Scientist: The target is an HpcH/HpaI aldolase from Alphaproteobacteria.

Target sequence: MSGLKARINAGETVIGTFVKTPASHVIEILGLAGLDFAVPDQEHAPLDLGAMDQLALASRAAGLPLVARCWGQSPARISPLLDLGCAGVMVPHVADRDTAEAVVAAVKFGRGSRGLSPSPRAGNYGTLAAPAYTAKSDAETVVMVQIEDRAALDRLDDIASVPDVDVLFVGPADLSQSLGCGFPSAELDAAIIRVIAAARRADVAAGLFVGDESQIAPWRERGVSVFVCGSDQGLLMKGARRIIEAGRA

Starting binder: MTLEELEELKKRLKEELKKAMKEFDEYVKEQGFPWDKENKEVMEEVDKLERKADDFLDRIMEVKEEIEKAR

Computed backbone of the complex, before any changes:
């Protein structure tokens, strides 16, 4: 099976969802449903490392890669997630080259400063030789940087050109708030298209959060290939509401 | 420029941006995704349409800044 990074780099459309509920069953269900990845959300949900450990175990069992959304940009928040076995990270508020470089440095062994420990799950509990483990991790770990600040729109080529940035990922609600424009609006759409164009120039992927699955096709036609659609809690709510709406119609 | 003139300019720029976005959307829908990256003519037209929208977006952001200074 091609890894998530290889699929992204090939321009394949990949679709994930946020995970806000600290329950391993969610990862198994999403894997059976056929999602390409999941995004456990440490920024806006109560997912401590113990919860992340259980989600990472379920990820391995379900074959569903996790791209963890970090609370912050520091190495202390990034490396434990990767040691637990997450396939990548999504880092909020990346607005310049220096920040993107610091993120990559926290993720990578060879070109970075990630502390080496092959003893956790990511190193198969010490059964991988360190050179093989670090080479594999550096080759396969996905780096998604979130573009959600107005200032980033003037620096997109700088951010996208940082080696080992894989995805420029747009959070449209935060971006619209930073721009002082409506959601939806022509201004927001044009800003997202600017991000897509910068990603294309650097030969990296563009990603977008969409609240509704009907938005995937239109944005794919505009050049987005990495989608995060809704959340586990949103899917549950939508399904539960359909039961009541149909049962009481 | 007065605050009233800035607000009117912002309104006109937003209308021009909507037209530029519509032109972009119509072209890309006609081409289908994924676009042929080897088709230089298609990629040049996509780039041109994106830059047009970019220019209006930049001008809107500049006018918004001027409105905030005038308040």

Colleague: The structures and binding effects are computed rather than measured, and may be mistaken.

Scientist: With the starting binder as the reference, what would you anticipate from K18A+L57F?

Colleague: A large decline in predicted binding. Binder position 18 only grazes target A186 either way. L57, on the second helix, rests against target E187, A190 and A191. Phenylalanine also reaches L153, L179 and R194, but binder K64 loses its salt bridge to target E187. The ring may crowd this spot, though the mutations aren't tested separately.

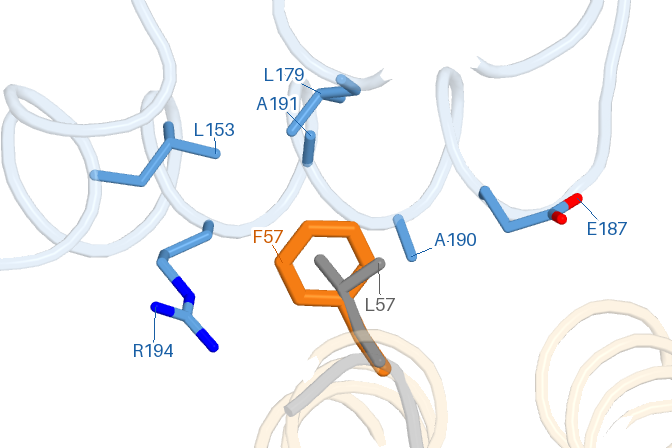
L57F near target L153, L179, E187, A190, A191 and R194, with the old side chain gray, the new one orange and target residues blue. These views use one predicted model apiece and draw its polar contacts as dashes; the description keeps to bonds found in a majority of the models.

Scientist: Can you tell me whether A53G+M61F improves affinity?

Colleague: No, predicted affinity is about steady, so the reference stays. Binder position 53 has no lasting target contact before or after. F61 keeps methionine's contact with target R150 and adds L153 and L179, while the binder's K64 and E65 lose their salt bridges to target E187 and R150. Gains and losses may cancel.

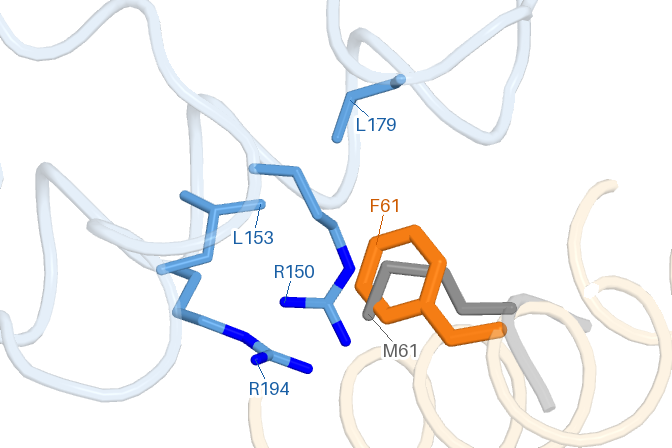
M61F with target R150, L153, L179 and R194.

Scientist: Does A53T outperform the reference?

Colleague: No, it is predicted to underperform badly. Unlike alanine, threonine brushes target A190 and I193, and binder K64 again loses target E187. That bridge also breaks in the neutral round, so it is an incomplete explanation. Threonine's branched side chain may fit poorly in this helix so close to the target.

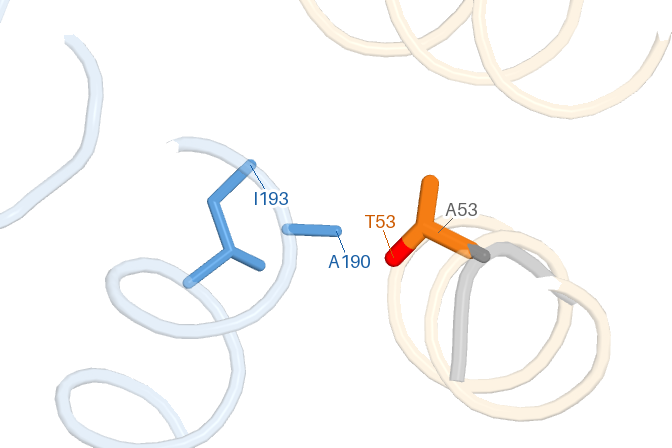
A53T beside target A190 and I193.

Scientist: Is E65Y bad news for binding?

Colleague: Yes, predicted binding suffers. E65, late in the binder's second helix, pairs with the positive charge of target R150, whereas tyrosine finds no stable partner. The likely cost is losing that bridge with nothing in return, unlike the M61F variant, which gains packing.

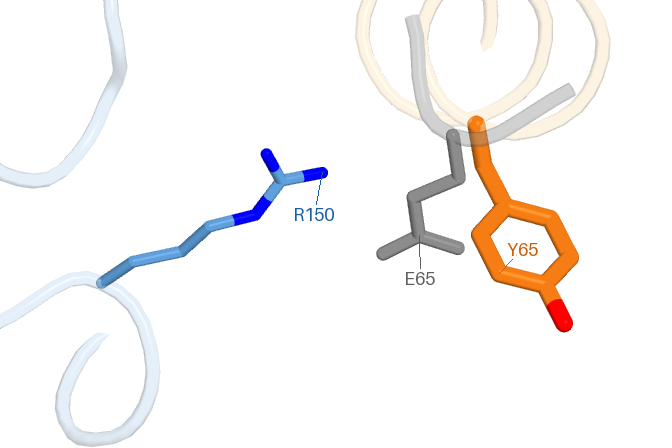
E65Y and target R150.

Scientist: What is the impact of L17F+F33V on binding strength?

Colleague: Predicted strength falls sharply. In the reference, L17 on the binder's first helix lies against target A186, E187 and A190, and F33 in the loop covers target R220, E221 and G223. The variant can't be placed reliably, so its contacts are unknown, and this round alone can't assign blame.

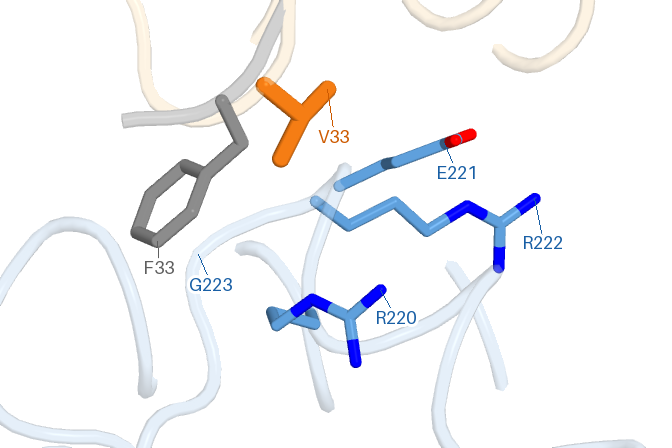
F33V near target R220, E221, R222 and G223, with the variant laid onto the earlier design's pose.

Scientist: What would you expect from F33V+M61E?

Colleague: A steep drop in modelled binding. The smaller valine keeps target R220 and E221 but no longer reaches G223. E61 swaps packing on target R150 for a salt bridge, while binder E65 loses its own bridge to that arginine. The charge pair may merely move as packing shrinks, but either mutation could be responsible.

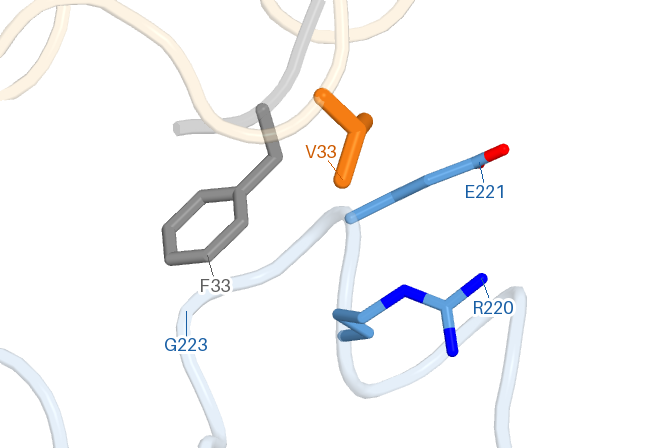
F33V with target R220, E221 and G223.

Scientist: Does L57Y improve affinity?

Colleague: No, predicted affinity drops greatly. Leucine fits against target E187, A190 and A191, while the tyrosine variant has no trustworthy bound arrangement. Together with the phenylalanine round, this suggests an aromatic ring is too bulky here.

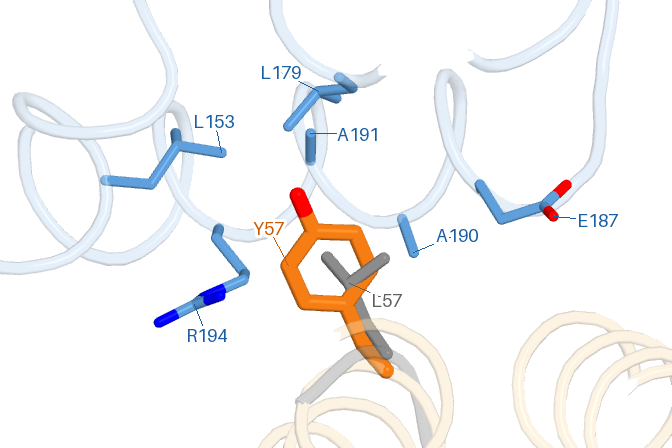
L57Y among target L153, L179, E187, A190, A191 and R194.

Scientist: Does L17F alone beat the reference?

Colleague: No, it falls far behind in the predictions, and again its position on the target is uncertain. This mutation is therefore damaging even without F33V. Leucine sits against target A186, E187 and A190, where the small alanines probably bring the helices too close for a rigid ring.

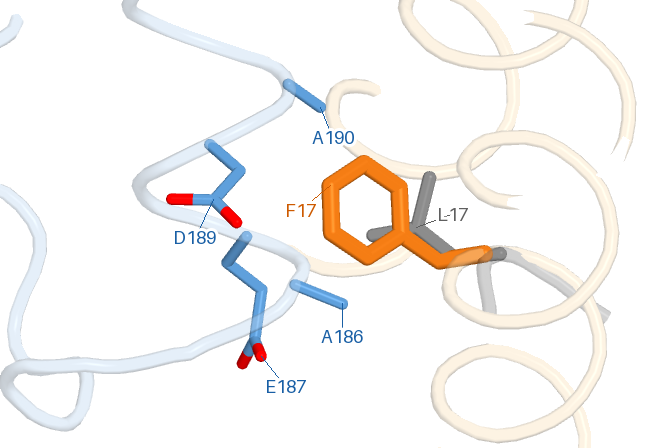
L17F near target A186, E187, D189 and A190, with the variant laid onto the earlier design's pose.

Scientist: Is V28F+E50W bad news?

Colleague: Yes, computed binding weakens. V28, on the binder's first helix, only skims target E221. F28 leans on target R222, which binder F24 stops touching. On the second helix, W50 keeps target I193 and adds R194 and A197, but gives up glutamate's salt bridge to R200. The rings may displace useful contacts, though their effects can't be separated.

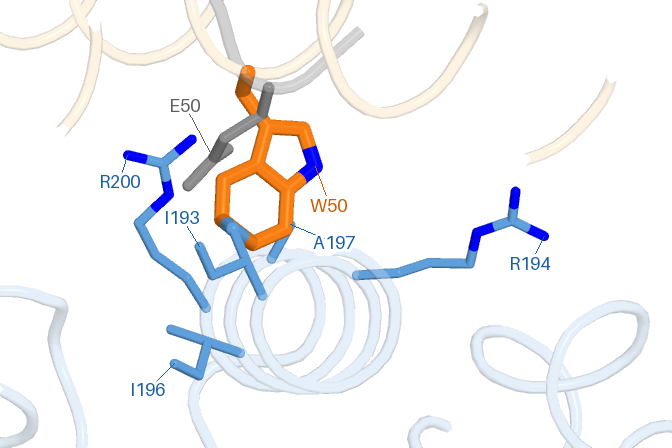
E50W with target I193, R194, I196, A197 and R200.

Scientist: How does I60Y affect binding strength?

Colleague: It decreases greatly in the predictions. Isoleucine, on the binder's second helix, packs against target E187. Tyrosine does too and adds a hydrogen bond, while binder K64 loses its bridge to that glutamate. The ring may compete with the lysine, though that hardly explains so large a drop.

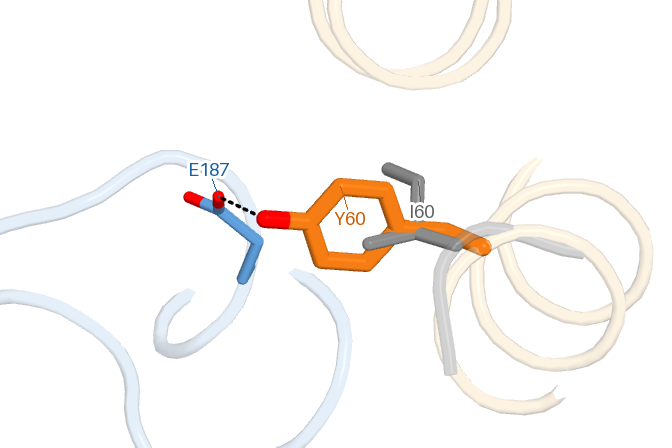
I60Y beside target E187.

Scientist: What outcome would you anticipate for D25Y?

Colleague: A severe predicted decline. D25, on the binder's first helix, forms a salt bridge with target R222. Tyrosine removes the negative charge and adds bulk, and either could matter. No dependable complex emerges to show new contacts.

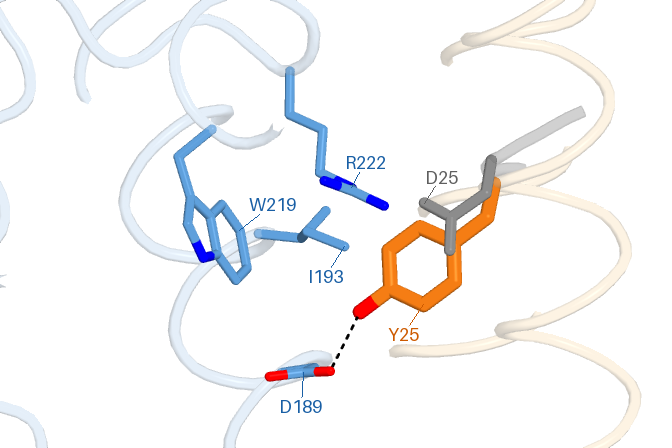
D25Y near target D189, I193, W219 and R222.

Scientist: Can you say whether F24Y improves affinity?

Colleague: Yes, predicted affinity improves, and this becomes the reference. Both rings pack from the binder's first helix against target I193 and R222, so the contacts don't explain the gain. The hydroxyl may suit the polar surroundings of the arginine.

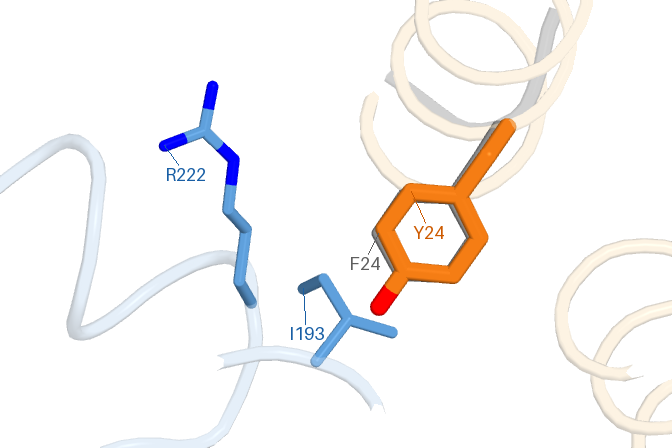
F24Y with target I193 and R222.

Scientist: Does F33Y+V46L outperform this reference?

Colleague: Yes, it is predicted to bind better, and both mutations carry forward. Y33 keeps the loop's contacts with target R220, E221 and G223, while L46 on the second helix, like valine, only grazes target R200. Binder V28 now rests on target E221, and binder M43 leaves R200. Tyrosine may suit this charged patch, and leucine generally favors helices more than valine does, but neither can take the credit alone.

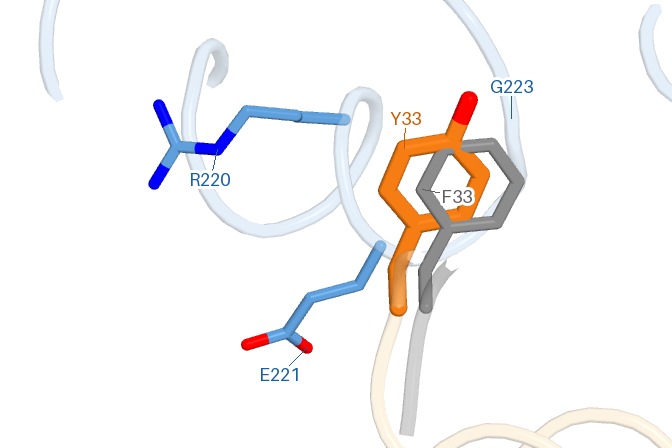
F33Y against target R220, E221 and G223.

Scientist: Is D54S bad news for binding?

Colleague: No, good news: predicted binding rises, making this the reference, with F24Y, F33Y and V46L retained. Aspartate, midway along the binder's second helix, packs on target R194 and forms a salt bridge and a backbone hydrogen bond with it. Serine keeps the backbone bond and trades the rest for another hydrogen bond.

Binder M43 and L46 now pack on target R200, and binder D47 bridges to it in place of E50. Meanwhile, binder Y24 loses target R222, and binder K64 loses target E187. The smaller side chain may let the helix settle more comfortably, with binder D58 still balancing the charge on target R194.

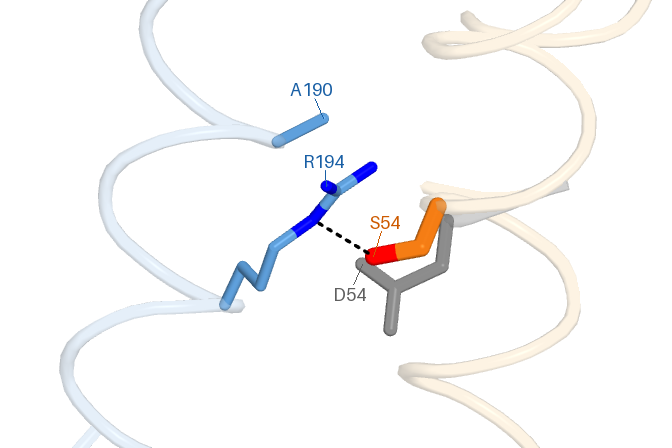
D54S beside target A190 and R194.

Scientist: What does D47N+E50D do to binding strength?

Colleague: Predicted strength decreases, so the reference stays. Binder D47 forms salt bridges with target R200 and R201, whereas neutral asparagine only hydrogen-bonds to R200. Binder E50 lies along target I193, R194 and A197, and the shorter aspartate reaches just A197. Binder Y24 gains a hydrogen bond to the backbone of target R222, which apparently doesn't compensate. Lost charge and lost reach could both contribute.

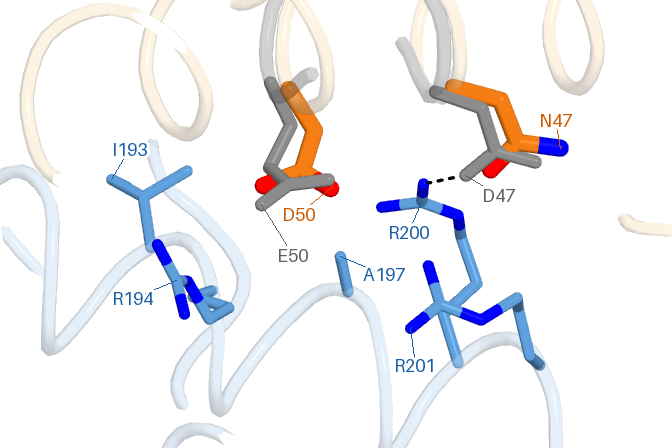
D47N and E50D with target I193, R194, A197, R200 and R201.

Scientist: Which design comes out best overall?

Colleague: The one carrying F24Y+F33Y+V46L+D54S. It is predicted to bind far better than the start, with a confidently modelled interface.

Final binder: MTLEELEELKKRLKEELKKAMKEYDEYVKEQGYPWDKENKEVMEELDKLERKASDFLDRIMEVKEEIEKAR

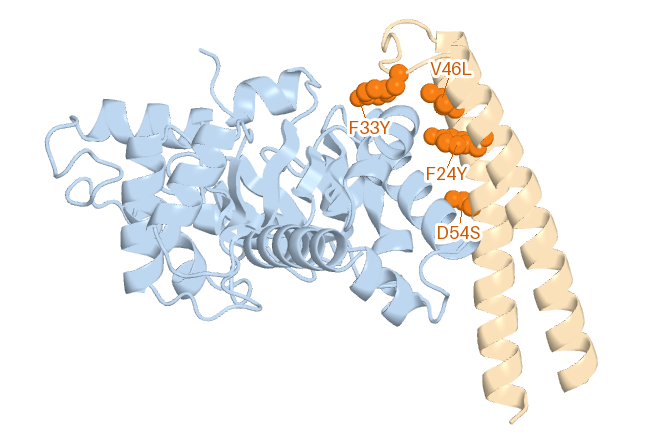
The final complex, with the target pale blue, the binder pale orange and side chains that differ from the start shown as orange spheres.

Scientist: What does this target want from a binder?

Colleague: The predictions favor moderately sized nonpolar side chains along the target helix running from A186 through I193. Binder L17, M21, L57 and I60 supply these, with a small alanine at 53. Aromatic rings belong elsewhere: binder Y24 on target I193, and Y33 and W35 in the loop against target R220 through G223.

Around that packing, the predictions favor acids facing the target's arginines: binder D25 to R222, D47 to R200 and R201, and D58 to R194. Binder E50 offers reach, and at 54 a small polar serine does better than another acid. Binder K14 and K37 pair with target E187 and D203, while binder M43 and L46 rest on target R200. Farther along, binder M61 packs on target R150, and binder K64 hydrogen-bonds to the backbone of target L179 and G180.

They argue against rings at binder positions 17, 57 and 60, threonine at 53, and tyrosine in place of the acids at 25 and 65. Shrinking 33 or altering 47 and 50 also looks risky, though that evidence comes from paired mutations. On this surface, extra contacts alone don't ensure stronger predicted binding.